The target is a bacterial Peptidase M15C domain-containing protein, possibly a single domain of it: MKLSEKQRKFTVMVGNFVIWAHGEGYELTYGHAWRDKETQARLVEKGLSKTLDSKHCDRLAIDFNLFVDGQYTDDKEAYRPLGEYWEGIGGRWGGRFGVEPANYGTEVGWDAGHFEFGG

The starting design is a 67-residue minibinder: SYSMDDAIILVSEMLLSGFSLPEALAELQRDLAEETSPARRSLLQMMIGLAQEGIRRGKRRRGEPVQ

The site centres on the target's helical stretch from Thr11 to Glu24. Gly15 leaves a low spot among hydrophobic Val12, Val18 and Ile19, with Leu28 and Tyr30 on a strand alongside. Binder helix 1 lies along this surface, helix 2 reaches target His22, and helix 3 brings two arginines to target Glu24. All structures and binding effects here are computed estimates that only experiments could confirm.

## Candidate 1: Asp5→Asn, Ile8→Leu

Both mutations sit in binder helix 1, where Asp5 rests on target Val12 and Ile8 covers target Gly15, Asn16 and Ile19. The pair is predicted to destabilize the complex severely, and the binder can no longer be placed reliably. Moving the side-chain branch at position 8 may spoil a close fit, though the lost charge could also matter. The starting sequence remains the working design.

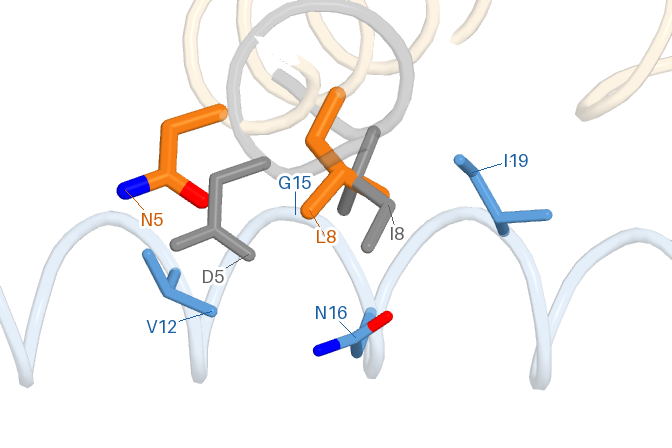
Ile8→Leu and Asp5→Asn beside target Val12, Gly15, Asn16 and Ile19, with old side chains gray, new ones orange and target residues blue. The close-ups each come from a single predicted structure, whose polar contacts are dashed; some don't hold up in repeat predictions, and the text doesn't count them.

## Candidate 2: Leu21→Thr, Arg61→Leu

Leu21 in helix 2 contacts target His22, while Arg61 in helix 3 lies against target Glu24 and hydrogen-bonds to its backbone. Computed binding goes down sharply, and neither mutation is kept. No dependable pose emerges, but threonine offers less hydrophobic surface and a leucine side chain cannot donate a hydrogen bond, so both contacts plausibly suffer.

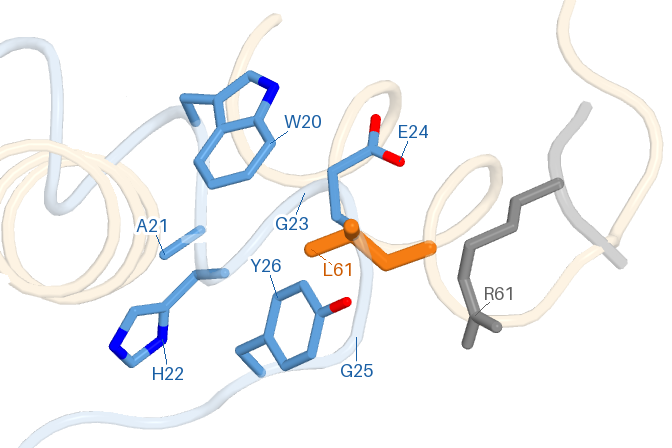
Arg61→Leu, overlaid on the earlier pose, with target residues Trp20 through Tyr26.

## Candidate 3: Ser12→Ala, Phe19→Tyr

Ser12 in helix 1 faces target Gly15 and Val18, and Phe19, in the following loop, grazes target His22. The result is a predicted gain, and this becomes the working design. Both new residues keep the same partners, so the contacts alone do not explain it. Alanine favors a helix and avoids burying a hydroxyl against a nonpolar patch, which may help, but its effect cannot be separated from the tyrosine's.

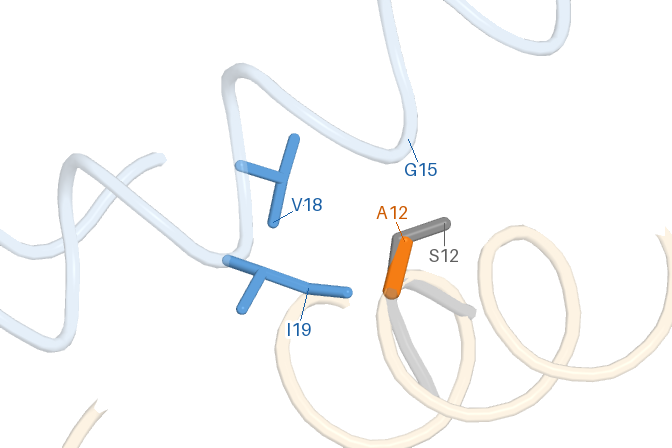
Ser12→Ala opposite target Gly15, Val18 and Ile19.

## Candidate 4: Ile8→His, Leu15→Thr

Binder Ile8 and Leu15 both lean on target Ile19, with Leu15 also reaching target Val18 and His22. Replacing them is predicted to impair binding greatly, and the candidate is dropped. Its placement is uncertain, probably because more polar side chains make poor partners for the hydrophobic middle of the site.

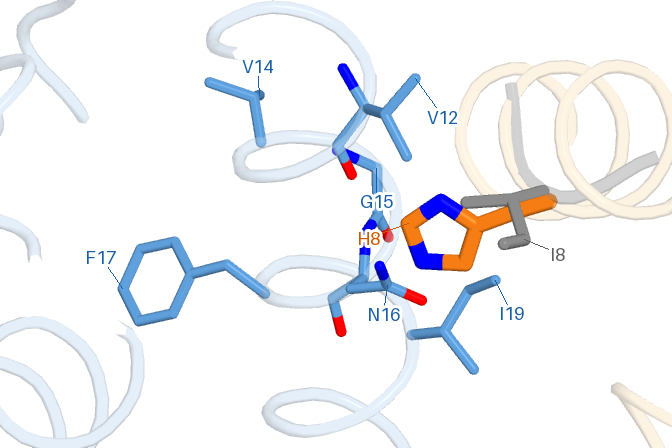
Ile8→His, overlaid on the earlier pose, near target Val12, Gly15, Asn16 and Ile19.

## Candidate 5: Asp5→Glu, Ile8→Leu, Arg57→Met

In the working design, Asp5 meets target Val12, Ile8 spans target Gly15, Asn16 and Ile19, and Arg57 in helix 3 only brushes target Trp20, Gly23 and Glu24. Computed binding goes down, so these mutations are left behind.

Glu5 adds a salt bridge to target Arg8, but the binder shifts and Leu8 trades target Ile19 for Val12. Binder Leu16 picks up target Thr29, while Ala12 leaves target Gly15 and Gly58 loses its backbone hydrogen bond to target Gly23. The new salt bridge apparently cannot make up for the altered seating.

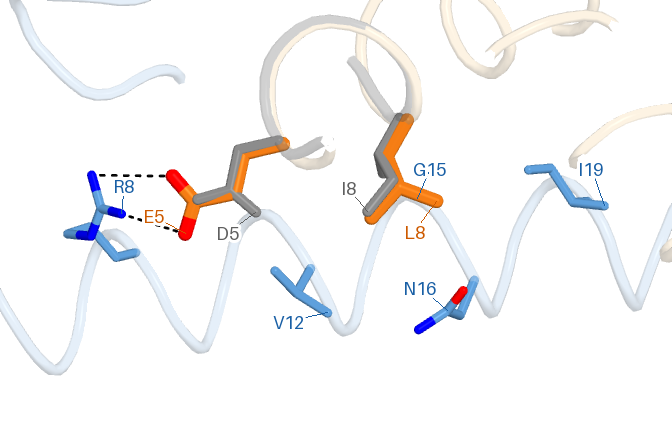
Ile8→Leu and Asp5→Glu, with the old binder overlaid on the new pose, beside target Arg8, Val12, Gly15, Asn16 and Ile19.

## Candidate 6: Asp5→Glu, Val11→Thr, Leu50→Asp

Binder Asp5 contacts target Val12, and Val11 sits against target Ile19, which Leu50 just reaches from helix 3. The predicted loss is large, and the working design stands. All three replacements keep their contacts, which therefore offer no explanation. A hydroxyl and a carboxylate near target Ile19 may be costly to shield from water, and Asp50 could weaken the binder's own fold.

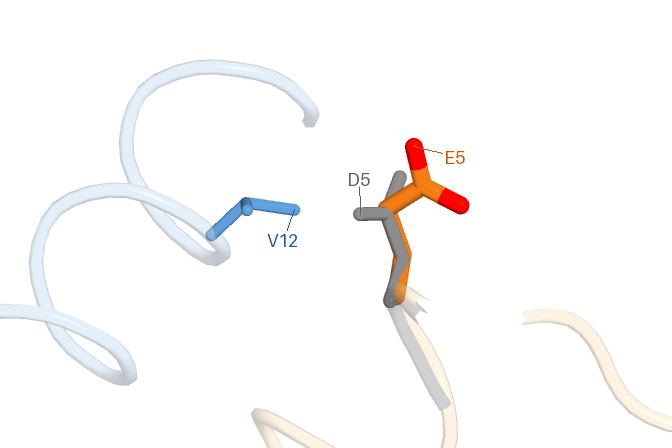
Asp5→Glu next to target Val12.

## Candidate 7: Glu13→Asp, Leu21→Phe, Arg40→Leu

Binder Leu21 touches target His22, whereas Glu13 in helix 1 and Arg40 in helix 3 have no consistent partner on the target. Together the mutations are predicted to stabilize the complex, and all three enter the working design.

Phe21 spreads across target Ile19, His22 and Gly23, Asp13 hydrogen-bonds to target Tyr30, and Leu40 stays off the interface. Binder Ile9 gains contact with target Val12, although the backbone bond from Gly58 to target Gly23 and a salt bridge from Arg61 to target Glu24 disappear. The broader aromatic surface and the new hydrogen bond are both plausible contributors.

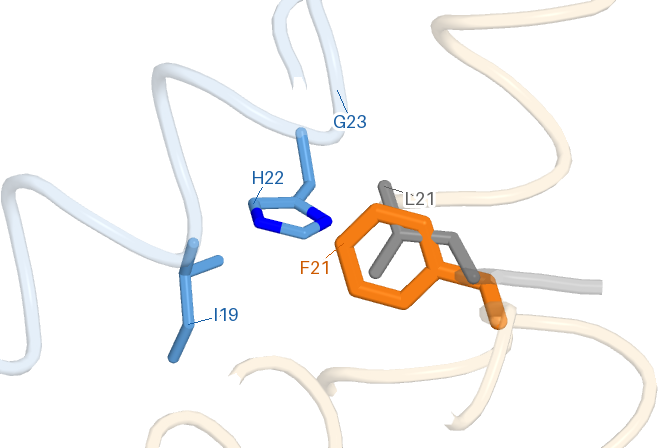
Leu21→Phe with target Ile19, His22 and Gly23.

## Candidate 8: Ala12→Ser, Leu15→Trp, Arg61→Ser

Binder Ala12 and Leu15 both contact target Val18, and Arg61 now hydrogen-bonds to the backbone of target Gly23 and Glu24. Computed binding falls steeply, and the set is discarded. With no trustworthy pose, the cause is conjecture: tryptophan may be too bulky here, and serine at 61 is probably too short to reach the target backbone.

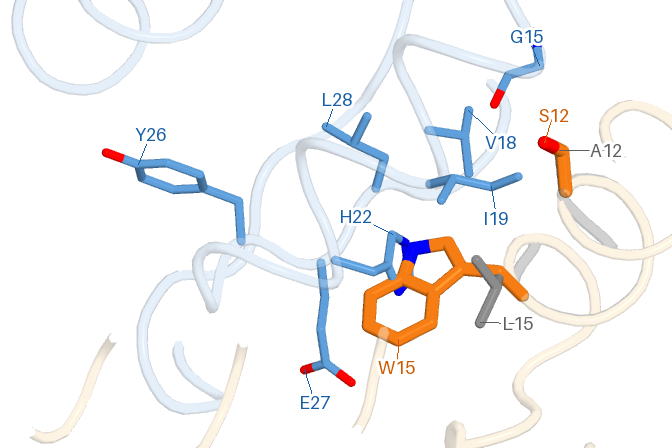
Leu15→Trp and Ala12→Ser, overlaid on the earlier pose, near target Gly15, Val18, Ile19, His22 and Leu28.

## Candidate 9: Asp5→Thr, Leu15→Ile

Binder Asp5 lies on target Val12, and Leu15 fits among target Val18, Ile19 and His22. The pair brings a large predicted loss and is not retained. The binder finds no well-defined position. Isoleucine preserves hydrophobicity, so shape may be the issue: both new residues branch at the beta carbon, crowding the helical backbone.

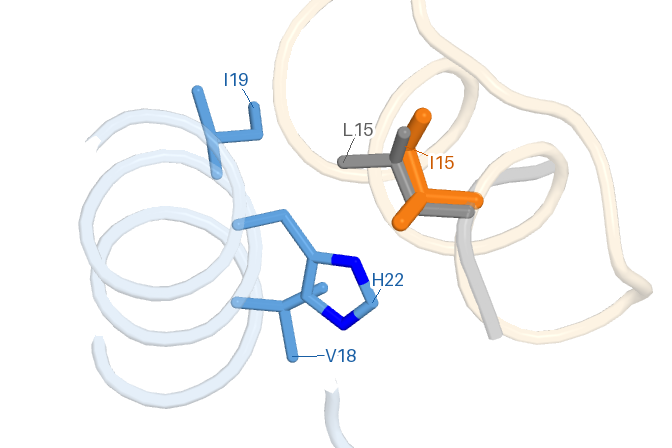
Leu15→Ile among target Val18, Ile19 and His22.

## Candidate 10: Ile8→Leu, Arg57→Phe, Arg61→Gln

Binder Ile8 covers target Gly15, Asn16 and Ile19. Arg57 forms a salt bridge with target Glu24 and bonds to the backbone of target Trp20, while Arg61 bonds to that of target Gly23 and Glu24. The mutations are predicted to destabilize the complex greatly, and none is kept.

In the shifted pose, Leu8 retains only target Ile19. Phe57 rests on target Gly23 and Glu24, which Gln61 hardly reaches. Binder Ile9 also loses target Val12, and Phe21 loses target Gly23. Removing the arginines' polar bonds likely compounds the looser packing.

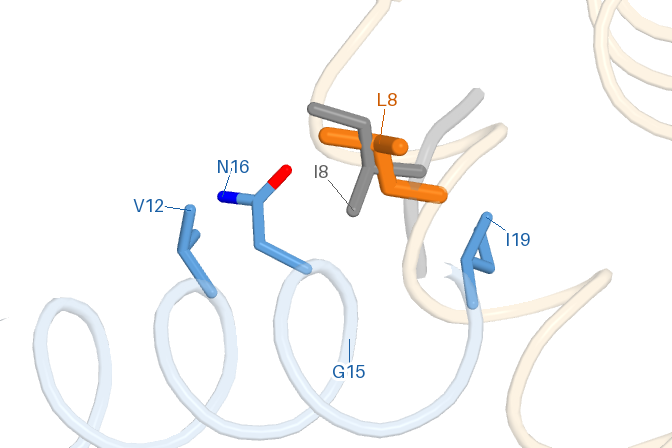
Ile8→Leu beside target Val12, Gly15, Asn16 and Ile19.

## Candidate 11: Ile9→Leu, Leu16→Tyr, Leu50→Val

In helix 1, Ile9 contacts target Thr11 and Val12, and Leu16 nestles among target Val18, Leu28, Tyr30 and Phe64. Binder Leu50 skims target Ile19. Computed binding drops heavily, leaving the working design as it was. The bound arrangement is unresolved. Tyrosine may be too long and polar for that hydrophobic cluster, though the other mutations could contribute.

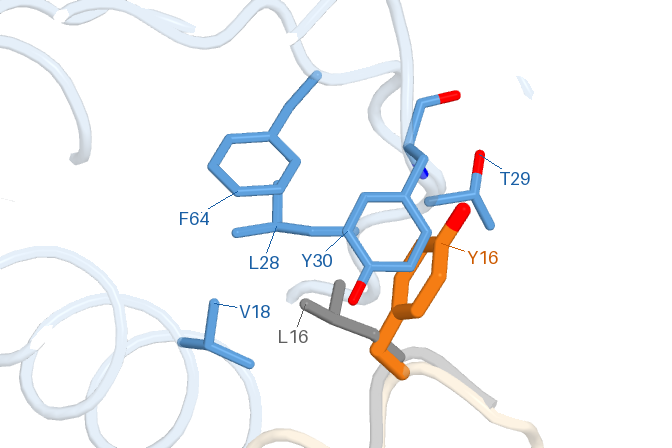
Leu16→Tyr, overlaid on the earlier pose, with target Val18, Leu28, Thr29, Tyr30 and Phe64.

## Candidate 12: Ser1→Gln, Gly58→Gln

Ser1, at the binder's N terminus, makes no lasting target contact, and Gly58 in helix 3 lightly touches target Gly23. The pair is predicted to improve binding and joins the working design. Gln58 packs against target Gly23 and hydrogen-bonds to the backbone of target His22, while Gln1 remains unengaged. Position 58 is thus the likelier source, since carbonyls near a helix end are often free to accept a bond, but it is not tested alone.

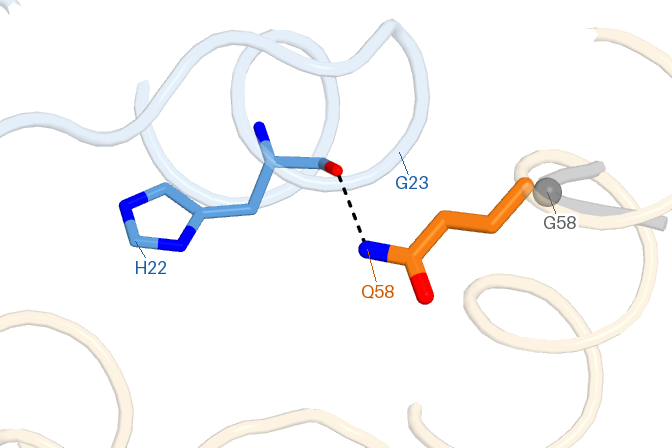
Gly58→Gln next to target His22 and Gly23.

## Candidate 13: Ile9→Asp, Arg57→Gln

Binder Ile9 lies against target Thr11 and Val12, and Arg57 pairs with target Glu24. There is a large predicted loss, so both original residues stay. No convincing pose remains, perhaps because a charge lands on a largely nonpolar patch while the salt bridge at the other end is removed.

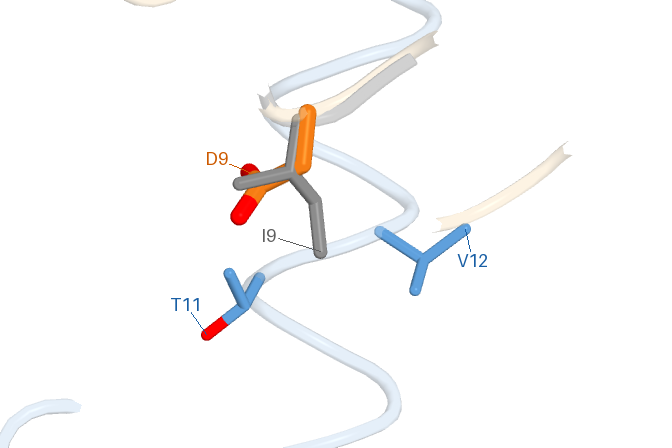
Ile9→Asp, overlaid on the earlier pose, beside target Thr11 and Val12.

## Candidate 14: Asp5→Val, Arg57→Leu

Binder Asp5 touches target Val12, while Arg57 runs along target Gly23 to its salt bridge with Glu24. These hydrophobic replacements are predicted to impair binding severely and are set aside. Val5 only grazes target Val12, which binder Ile9 loses, and Leu57 keeps just a faint contact with target Gly23. Binder Leu16 gains packing on target Thr29 and a backbone hydrogen bond with target Tyr30, seemingly too little to offset the losses at both ends.

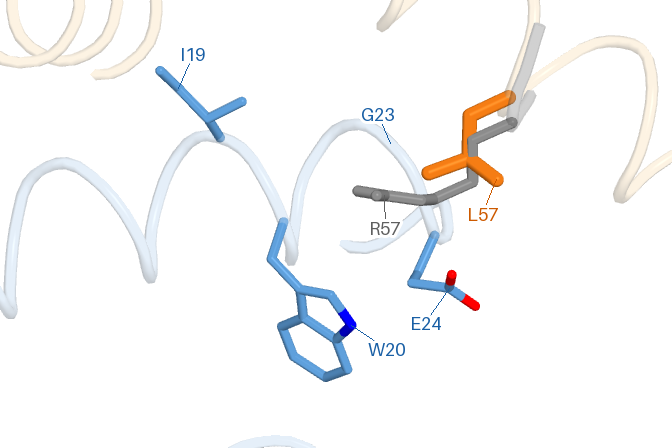
Arg57→Leu with target Ile19, Trp20, Gly23 and Glu24.

## Candidate 15: Ala12→Glu, Leu16→Ile

Binder Ala12 sits over target Gly15 and Val18, and Leu16 reaches target Val18, Leu28, Tyr30 and Phe64. Computed binding goes far down, and the working design is unchanged. The candidate has no reliable placement. Glutamate probably lacks room over the glycine, and isoleucine may fit the cluster less well.

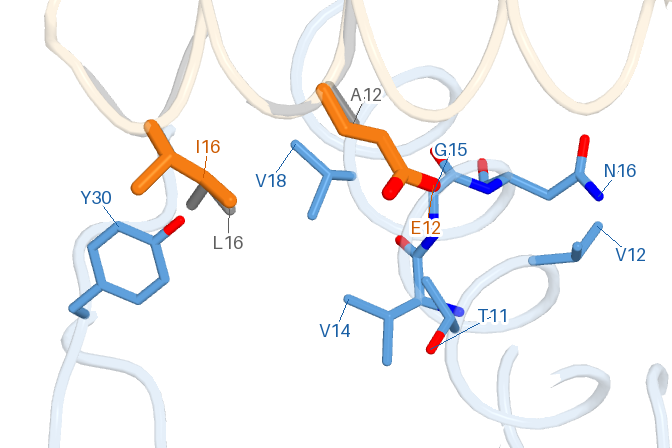
Ala12→Glu and Leu16→Ile, overlaid on the earlier pose, near target Thr11, Gly15, Val18 and Tyr30.

## Candidate 16: Ile9→Met, Leu10→Ile

Binder Ile9 contacts target Thr11 and Val12, while neighbouring Leu10 has no regular target partner. The pair is predicted to destabilize the complex and is not carried forward. Met9 keeps target Thr11 but loses Val12, although binder Gln58 adds a backbone hydrogen bond to target Gly23. Flexible methionine may pack less snugly, or Ile10 may disturb the binder's helix.

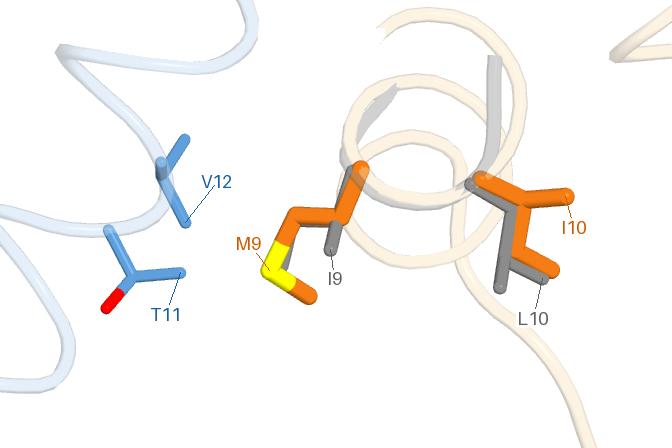
Ile9→Met and Leu10→Ile with target Thr11 and Val12.

## What this target wants

The best design is candidate 12, with a large predicted gain over the start: QYSMDDAIILVADMLLSGYSFPEALAELQRDLAEETSPALRSLLQMMIGLAQEGIRRQKRRRGEPVQ

It carries Ser1→Gln, Ser12→Ala, Glu13→Asp, Phe19→Tyr, Leu21→Phe, Arg40→Leu and Gly58→Gln, and its interface is modelled with confidence.

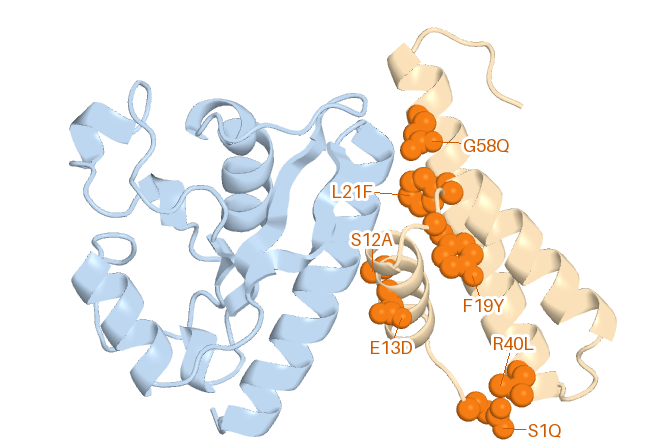
The final complex, with the target pale blue, the binder pale orange and side chains that differ from the start as orange spheres.

The predictions favor a closely fitted hydrophobic face on binder helix 1: isoleucines at 8 and 9 along the target helix, valine at 11 against target Ile19, a small alanine at 12 over target Gly15, and leucines at 15 and 16 around target Val18. Beside them, an aromatic ring at 21 covers target Ile19, His22 and Gly23.

At the end of the target helix, they favor long hydrogen-bond donors. Binder Arg57 pairs with target Glu24, Gln58 bonds to the backbone of target His22, and Arg61 bonds to the backbone of target Glu24 while forming a salt bridge with target Asp69.

They disfavor added polarity or bulk in the middle of the helix 1 face, swaps between leucine and isoleucine there, and replacement of binder Asp5, Arg57 or Arg61. Every candidate combines mutations, so each of these single-position preferences remains an inference.